# A nanobody against a surface-adhesin protein E-like domain

A tryptophan on one of the target's β-strands offers a broad aromatic face among aliphatic side chains and polar loops. The target is a surface-adhesin protein E-like domain-containing protein from a Betaproteobacteria bacterium, and the binder is a nanobody. All structures and binding effects here are computed, with a model scoring the interface; none is measured.

Target sequence: MKSLVMLLILSLQTAAWAEWVKVDETDKTVIYIDPERIQKNAQFPTAWQLSDYRSPTQRGVLSSQNLIEFDCKAKRRRTLAFVSHSENMGEGPAKFKNLKAGQWHPVPHDSVAEKIMEMACEQ

Starting nanobody: QVKLQESGGGLVQPGGSLRLSCASSVPIFSNIAMGWYRQAPGKQRELVAGISDGEPDLYADSVKGRFTISRDDAKNTVFLQMNSLTTEDTAVYYCNALVLAGSRFEEYWGQGTQVTVSS

Folding the sequences together gives this model.
């Protein structure tokens, strides 16, 4: 009985950690993606990016989540939606949100955006 | 849990029109973005049109000037008016909703409605 309970606890903990996978890190920000929410079966694949800040922005933001759409052929991206939070790791209620799709922008070489694009456009 | 139900598909001749409807099981508020996608045989799924906050956000280049997305919040319904149809518009059309639920976005899809443009 103790071994079965420990296995259940471990699987719940690992499942929770598997939702956000670290892609890059700076002194100020840790960047994650959610591999389970990459939509590859589309003309323009999408991925969810979480930006987690070590200190609050001037507007009190500690994290943000962005739905990013990639044009794999033209090497460009746009944000379809975002939400930001006053707590880390996308926790707590939305502080700011935008559900209106933005403009296309080129994906710079050697950027975090290029790394995420390669993952979303893979195969 | 949001449920989306498309209707209005069918067979139409080239040059004809159809109006698709997508009924939502929950009210359409400012925390929901709605869209129409389509998938033709042998092709990848394509974003056709999107609407948030009562204004169309985008149209695919292939449908600009011919298709119009709109919504009626009182009826919890999004529409796609499709005019000047061609055989290239033949596809299954899917309704999509992106919903901000607490701290996280959730995505919902309808089952699809077939549109066939044929003589």
């Amino acid at each position: 009985m103790k071994s079965l309970v420990m296995l259940l606890i471990l699987s719940l903990q690992t499942a929770a950690w598997a939702e956000w996978v670290k892609v890059d890190e700076t002194d100020k920000t840790v960047i994650y993606i959610d591999p389970e929410r990459i939509q590859k079966n589309a003309q323009f694949p999408t991925a969810w990016q979480l930006s987690d800040y070590r200190s609050p922005t001037q507007r009190g933001v500690l994290s943000s989540q962005n739905l990013i759409e990639f044009d794999c052929k033209a090497k460009r991206r746009r944000t379809l939606a975002f939400v930001s939070h006053s707590e880390n790791m996308g926790e707590g209620p939305a502080k700011f949100k935008n559900l209106k799709a933005g403009q296309w922008h080129p994906v710079p070489h050697d950027s975090v955006a290029e790394k995420i694009m390669e993952m979303a456009c893979e195969q | 849990q949001v449920k989306l139900q498309e209707s209005g598909g069918g067979l139409v001749q080239p040059g004809g029109s159809l109006r698709l409807s997508c009924a939502s099981s929950v009210p359409i508020f400012s925390n929901i973005a709605m869209g129409w996608y389509r998938q033709a045989p042998g092709k990848q799924r394509e974003l056709v049109a999107g609407i948030s906050d009562g204004e169309p956000d985008l149209y695919a280049d292939s449908v600009k000037g011919r298709f119009t997305i709109s919504r009626d919040d009182a009826k919890n319904t999004v529409f796609l008016q499709m005019n000047s149809l061609t055989t290239e518009d033949t596809a299954v059309y899917y309704c999509n909703a992106l919903v901000l639920a607490g701290s996280r976005f959730e995505e919902y899809w309808g089952q699809g409605t077939q549109v066939t443009v044929s003589s």

Numbering runs sequentially along each chain, without an antibody scheme. Mutations are always in the nanobody, and their contact partners belong to the target. Each step modifies the working design, the best so far, and is compared with it.

## Step 1: Ala33→Gly + Ser103→Asn + Arg104→His

Q: Ala33 in CDR1 grazes target Leu99. In CDR3, Ser103 hydrogen-bonds to target Gln65 and Gly90, while Arg104 forms salt bridges with Glu19 and Asp34 but lies near the like-charged Arg37. What does replacing them do?

A: Predicted affinity falls sharply, and the starting design stays. No reliable pose emerges, so contacts cannot identify the cause.

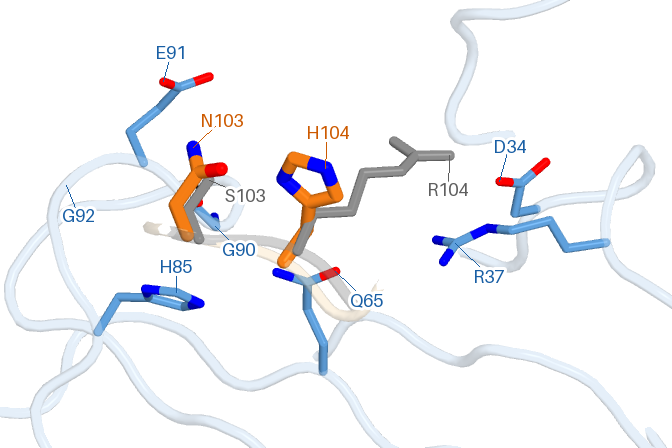
Ser103→Asn + Arg104→His near target Arg37, Gln65 and Gly90, with old side chains gray, new ones orange and target residues blue. Only one of the repeated predictions is pictured each time, with dashes for its possible hydrogen bonds; some don't hold up in repeat predictions, and the text doesn't count them.

## Step 2: Ser103→Asn + Arg104→Lys + Phe105→Gly

Q: Beside polar Ser103 and Arg104, CDR3's Phe105 packs against target Trp48, Ala81, Phe82, Val83 and Leu99. How does this combination fare?

A: It is predicted to bind far worse, with no dependable placement. Removing the ring plausibly empties a hydrophobic patch, though that mutation is not isolated.

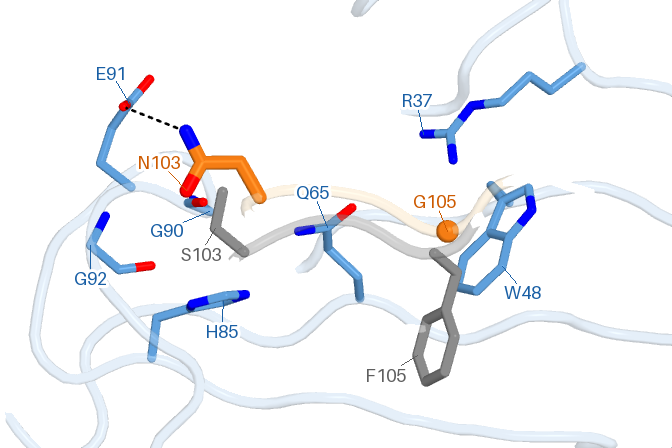
Phe105→Gly + Ser103→Asn near target Trp48, Gln65 and Gly90.

## Step 3: Asn31→Leu + Ser103→Tyr + Arg104→His

Q: CDR1's Asn31 brushes target Lys97 and Leu99; Ser103 and Arg104 make their hydrogen bonds and salt bridges. What follows from these replacements?

A: The modelled interaction gets much weaker and the pose is uncertain. Tyrosine may be too bulky for serine's place.

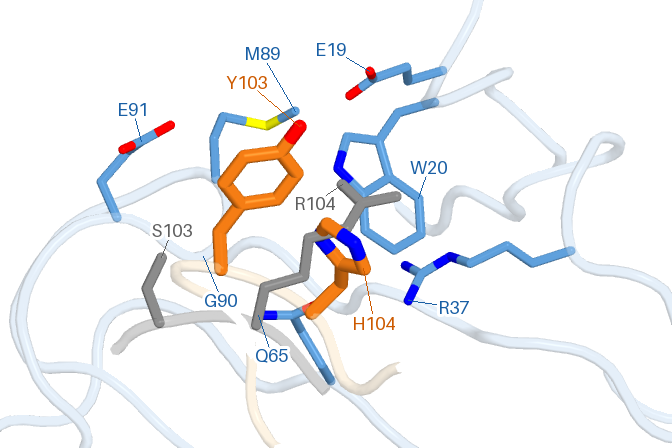
Ser103→Tyr + Arg104→His near target Glu19, Gln65 and Gly90.

## Step 4: Ser30→Asp + Leu58→Tyr + Glu107→Phe

Q: These residues have only light contacts: Ser30 (CDR1) with target Lys97 and Leu99, Leu58 (CDR2) with Arg78 and Ala101, and Glu107 (CDR3) with Gln39. What happens when they change?

A: Predicted affinity decreases. With no trustworthy pose, the loss is unexplained.

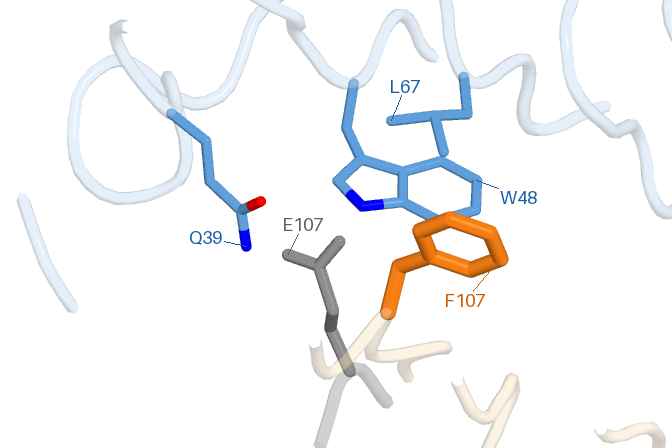
Glu107→Phe near target Gln39, Trp48 and Leu67.

## Step 5: Ile32→Val + Ser103→Asn + Arg104→His + Glu107→Gln

Q: CDR1's Ile32 skims target Leu99, and Glu107 skims Gln39. What if they change along with hydrogen-bonding Ser103 and salt-bridging Arg104?

A: Predicted affinity rises, and this becomes the working design. Gln107 hydrogen-bonds to target Gln39, Asn103 keeps serine's bonds, and Val32 still skims Leu99. His104 gives up the salt bridges but also the like-charge contact with Arg37. Nanobody Glu46 and Leu58 gain packing on target Gln43 and Arg78, respectively. Credit cannot be divided, but the same 103/104 pair appears in step 1, so its context evidently matters.

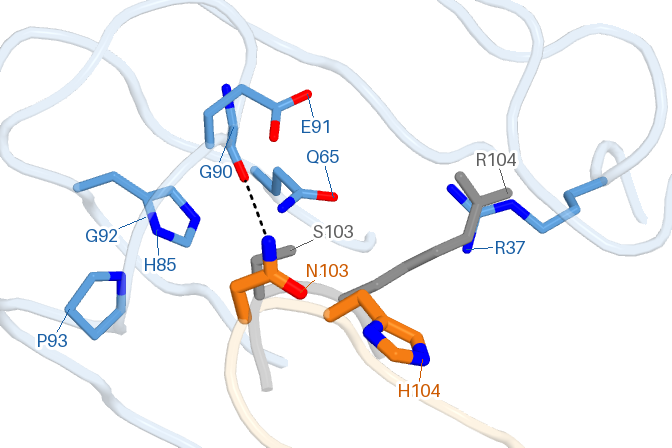
Ser103→Asn + Arg104→His near target Arg37, Gln65 and Gly90.

## Step 6: Ser30→Asp + Asn31→Thr + Leu98→Pro + Leu100→Met

Q: Ser30 and Asn31 lightly touch target Lys97 and Leu99. In CDR3, Leu98 grazes target Trp48, Leu67, Ala81 and Leu99, and Leu100 packs on Val83 and Lys97. How does the variant compare?

A: It is far inferior by the score and cannot be placed confidently. Proline may distort the base of CDR3.

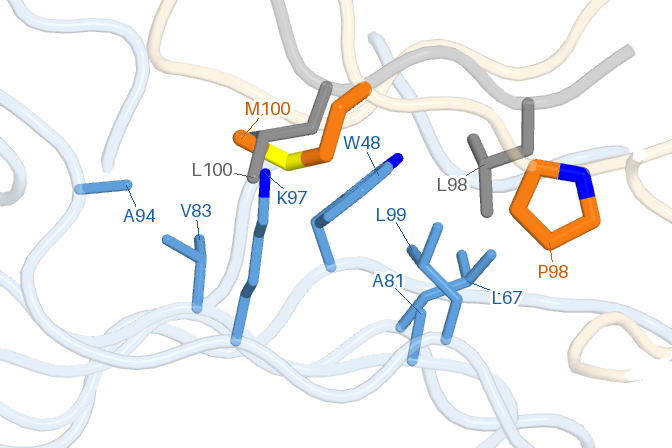
Leu100→Met + Leu98→Pro near target Trp48, Val83 and Lys97.

## Step 7: Ala33→Gly

Q: Ala33 now packs on target Leu99. What does removing its methyl group do?

A: The modelled interaction gets weaker, so alanine stays. Gly33 only grazes target Leu99, and nanobody Ser52 loses a hydrogen bond to that residue's backbone. In this setting, new contacts from nanobody Leu98 to target Leu99 and from Phe105's backbone to target Arg37 apparently fail to compensate.

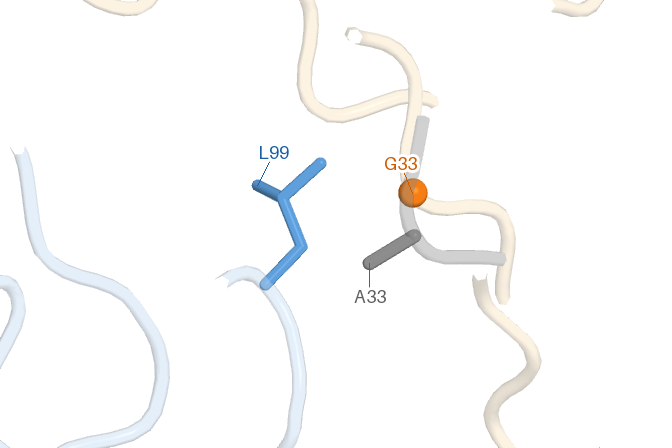
Ala33→Gly beside target Leu99.

## Step 8: Gly102→Thr

Q: Gly102 in CDR3 makes faint contact with target Ala94. What does threonine do here?

A: Predicted affinity increases, and Thr102 joins the working design. Its backbone hydrogen-bonds to that of target Ala94, and nanobody His104 gains packing on target Trp17. A β-branched residue is less flexible than glycine and probably holds the loop in a shape suited to this pairing.

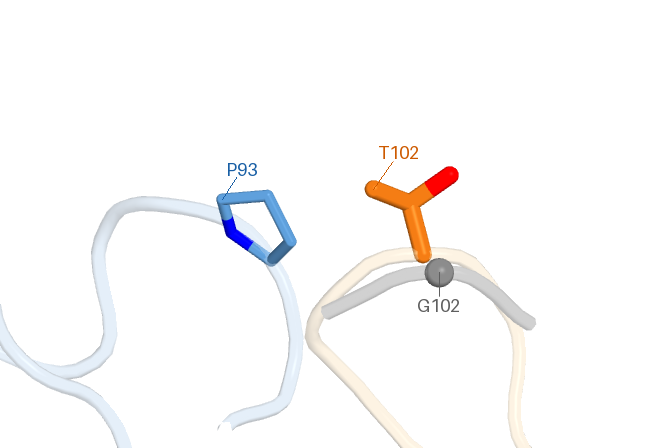
Gly102→Thr beside target Pro93.

## Step 9: Leu98→Thr + Leu100→Glu + Glu106→Gln + Gln107→Met

Q: Within CDR3, Leu98 packs on target Leu67, Leu100 packs on Val83 and Lys97, Glu106 has no steady partner, and Gln107 bonds to Gln39. What is the combined effect?

A: Predicted affinity falls steeply, with no credible pose. Polar replacements for the leucines likely suit the hydrophobic surface poorly, and methionine cannot reproduce the amide's bond.

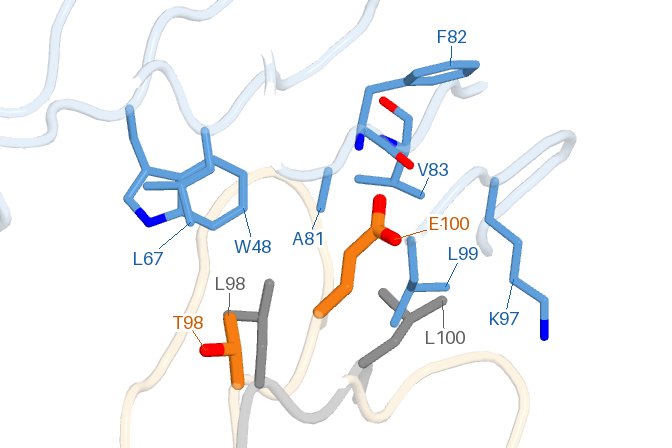
Leu100→Glu + Leu98→Thr near target Leu67, Val83 and Lys97.

## Step 10: Phe29→Asp + Ala33→Gly + Asp57→Thr

Q: CDR1's Phe29 has no lasting target contact, Ala33 packs on target Leu99, and CDR2's Asp57 packs on target Lys100. How does this trio fare?

A: It is superior by the score and becomes the working design. Asp29 has no steady partner either, and Thr57 keeps the packing on Lys100. Against target Leu99, nanobody Gly33 and Ser52 loosen while Leu98 gains packing. These contacts do not explain the gain. Since Ala33→Gly alone is unfavorable in step 7, the benefit probably involves the other mutations.

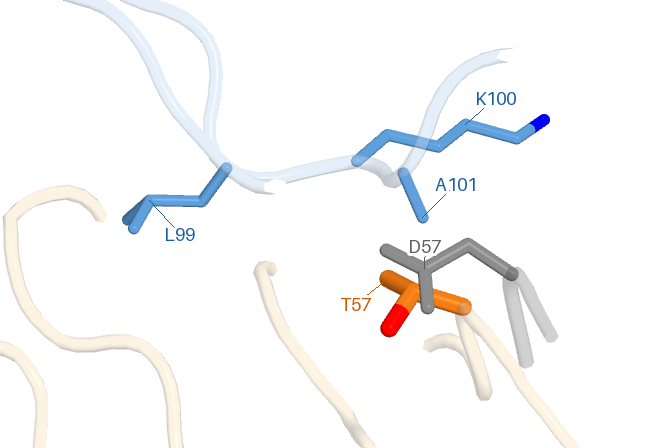
Asp57→Thr near target Leu99, Lys100 and Ala101.

## Step 11: Ser52→Thr + Leu58→Tyr + Asn103→Gln

Q: In CDR2, Ser52 brushes target Leu99 and Leu58 brushes Arg78. Asn103 packs on target Trp17, bonds through its backbone to Gln65 and His85, and through its side chain to Gly90's backbone. What do larger residues do?

A: The variant is predicted to bind much worse. Thr52 and Tyr58 pack more closely, but Gln103 shifts to target Glu91 and Gly92. Backbone pairings vanish between nanobody Arg45 and target Gln43, and between Thr102 and target Ala94. The added bulk may displace the binder.

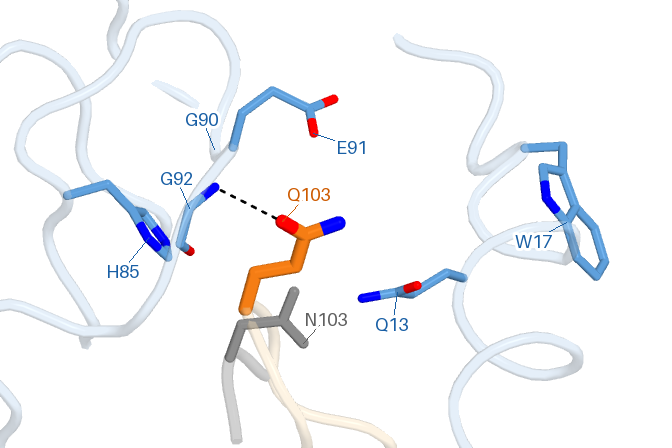
Asn103→Gln near target Trp17, Gly90, Glu91 and Gly92.

## Step 12: Leu58→Gly + Thr102→Gly + Asn103→Ser

Q: Leu58 skims target Arg78, Thr102 pairs with Ala94, and Asn103 engages Trp17, Gln65, His85 and Gly90. What do smaller residues do?

A: Predicted affinity decreases greatly. Gly58 loses contact, Gly102 loses the backbone pairing, and Ser103 retains only the bond to Gln65. A looser CDR3 is the likely cause, consistent with step 8.

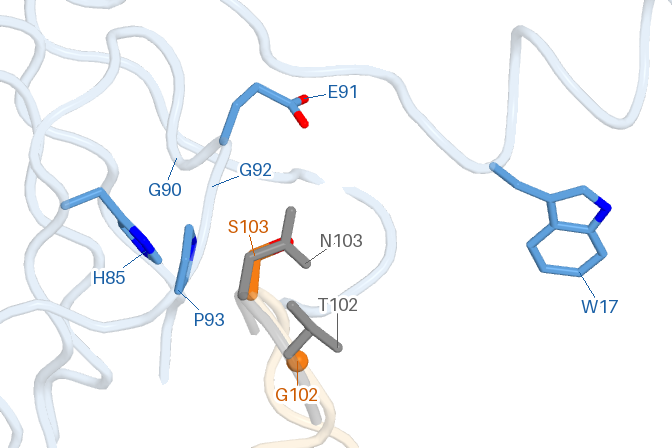
Asn103→Ser + Thr102→Gly near target Trp17, His85 and Gly90.

## Step 13: Leu58→Ile + Thr102→Ser + Phe105→Met

Q: Leu58 lightly meets target Arg78, Thr102 bonds to Ala94, and Phe105 rests on Trp48, Phe82, Val83 and Leu99. How do these related side chains compare?

A: The modelled interaction gets far weaker, and no convincing pose remains. Methionine lacks the flat ring and serine the β-branch; either might matter.

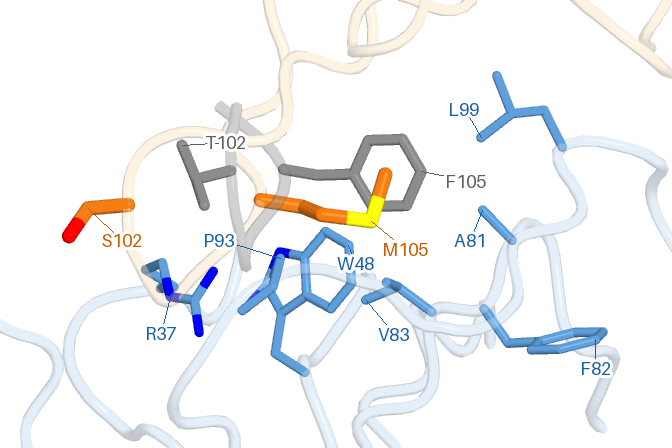
Phe105→Met + Thr102→Ser near target Trp48, Val83 and Pro93.

## Step 14: Asn103→Asp

Q: Asn103 packs on target Trp17 and bonds to Gln65, His85 and Gly90. What does an acid of the same shape do?

A: Predicted affinity falls sharply. The backbone bonds to Gln65 and His85 survive, but the Gly90 bond and Trp17 packing go. Aspartate lacks the amide's hydrogen-bond donor and brings negative charge near target Glu91, which together probably explain the loss.

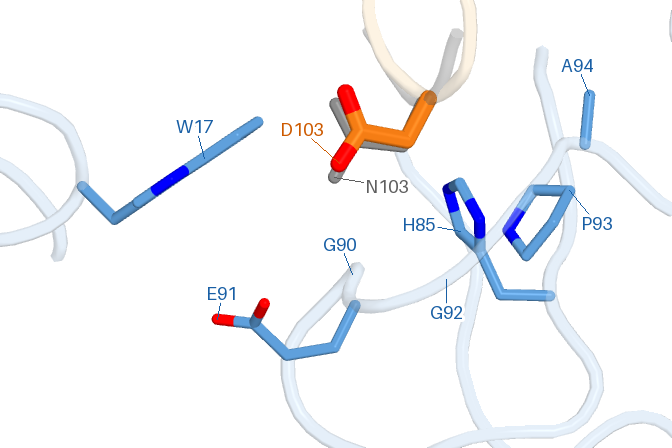
Asn103→Asp near target Trp17, Gly90 and Glu91.

## Step 15: Ser30→Phe + Ser52→Arg + Leu98→Glu

Q: Both serines graze target Leu99, Ser30 also grazes Lys97, and nanobody Leu98 packs on target Leu99. What results from these swaps?

A: The variant is far inferior by the score, with its placement unresolved. Bulk and charge may be hard to accommodate around that target leucine.

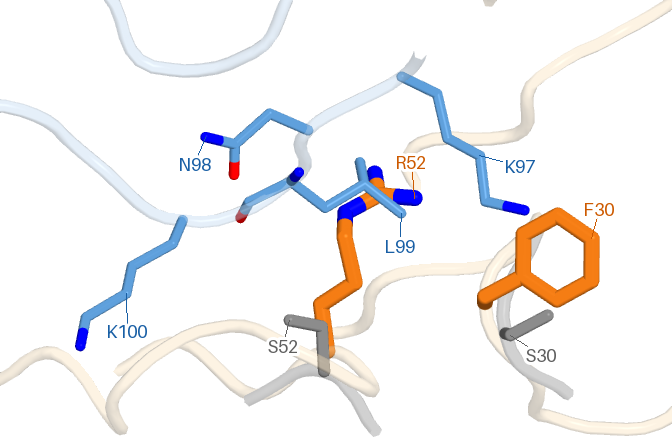
Ser30→Phe + Ser52→Arg near target Lys97, Leu99 and Lys100.

## Step 16: Asn31→Lys + Ser52→Thr + Asn103→Asp

Q: Asn31 now hydrogen-bonds to target Lys97, Ser52 skims Leu99, and Asn103 bonds to Gln65, His85 and Gly90. How does this set fare?

A: It is predicted to bind far worse and yields no reliable pose. Asp103 alone is costly in step 14, and Lys31 may also repel target Lys97.

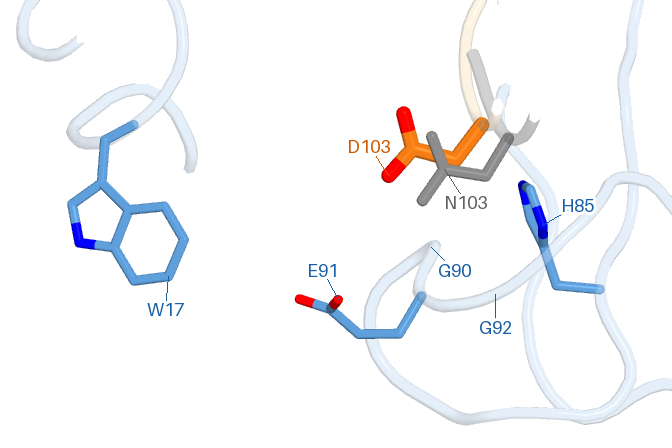
Asn103→Asp near target His85, Gly90 and Glu91.

## Step 17: Ser52→Val + Leu100→Glu + Asn103→Thr

Q: Ser52 brushes target Leu99, Leu100 packs on Val83 and Lys97, and Asn103's side chain bonds to Gly90. What happens on replacing them?

A: Predicted affinity decreases steeply, and the pose is uncertain. As in step 9, glutamate beside target Val83 is a plausible culprit, though it is never tested alone.

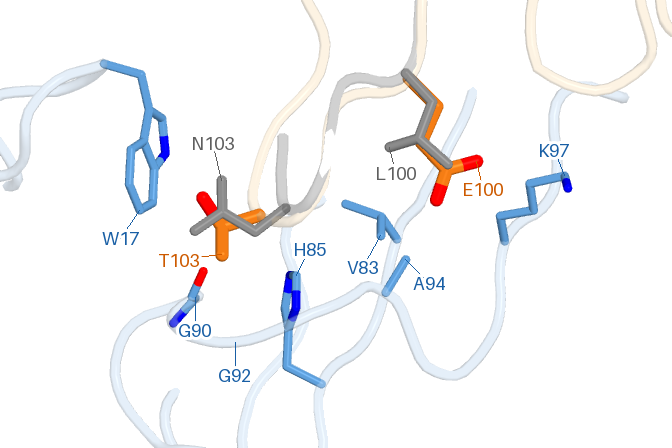
Asn103→Thr + Leu100→Glu near target Val83, Gly90 and Lys97.

## What this target wants

The best design comes from step 10 and carries the mutations of steps 5, 8 and 10. It is predicted to bind far better than the start, with a confidently modelled interface.

Final nanobody: QVKLQESGGGLVQPGGSLRLSCASSVPIDSNVGMGWYRQAPGKQRELVAGISDGEPTLYADSVKGRFTISRDDAKNTVFLQMNSLTTEDTAVYYCNALVLATNHFEQYWGQGTQVTVSS

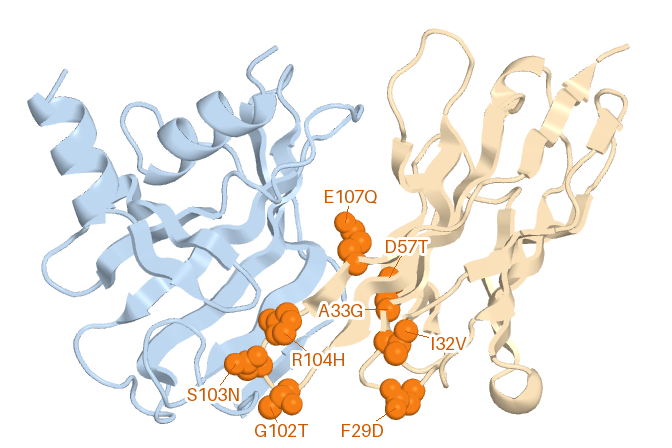
The final complex, with the target pale blue, the nanobody pale orange and side chains that differ from the start as orange spheres.

The predictions favor an interface carried by CDR3. Its hydrophobic side uses aromatic Phe105 on target Trp48, Phe82, Val83 and Leu99, Leu100 on target Val83 and Lys97, and Leu98 on target Leu99. These positions change only in combinations, so their individual importance is inferred.

The clearest preferences are threonine over glycine at nanobody position 102, pairing with target Ala94, and a neutral amide over an acid at 103, bonding to target Gly90. Nanobody His104 packs on target Trp17, and Gln107 bonds to target Gln39. Outside CDR3, support comes from Asn31 on target Lys97, Thr57 on target Lys100, and framework Gln44 and Arg45 on target Ala42 and Gln43.

The predictions argue against negative charge near target Glu91 and, less directly, against charged replacements for the CDR3 leucines, loss of the ring at 105, and added bulk that disrupts the backbone pairings.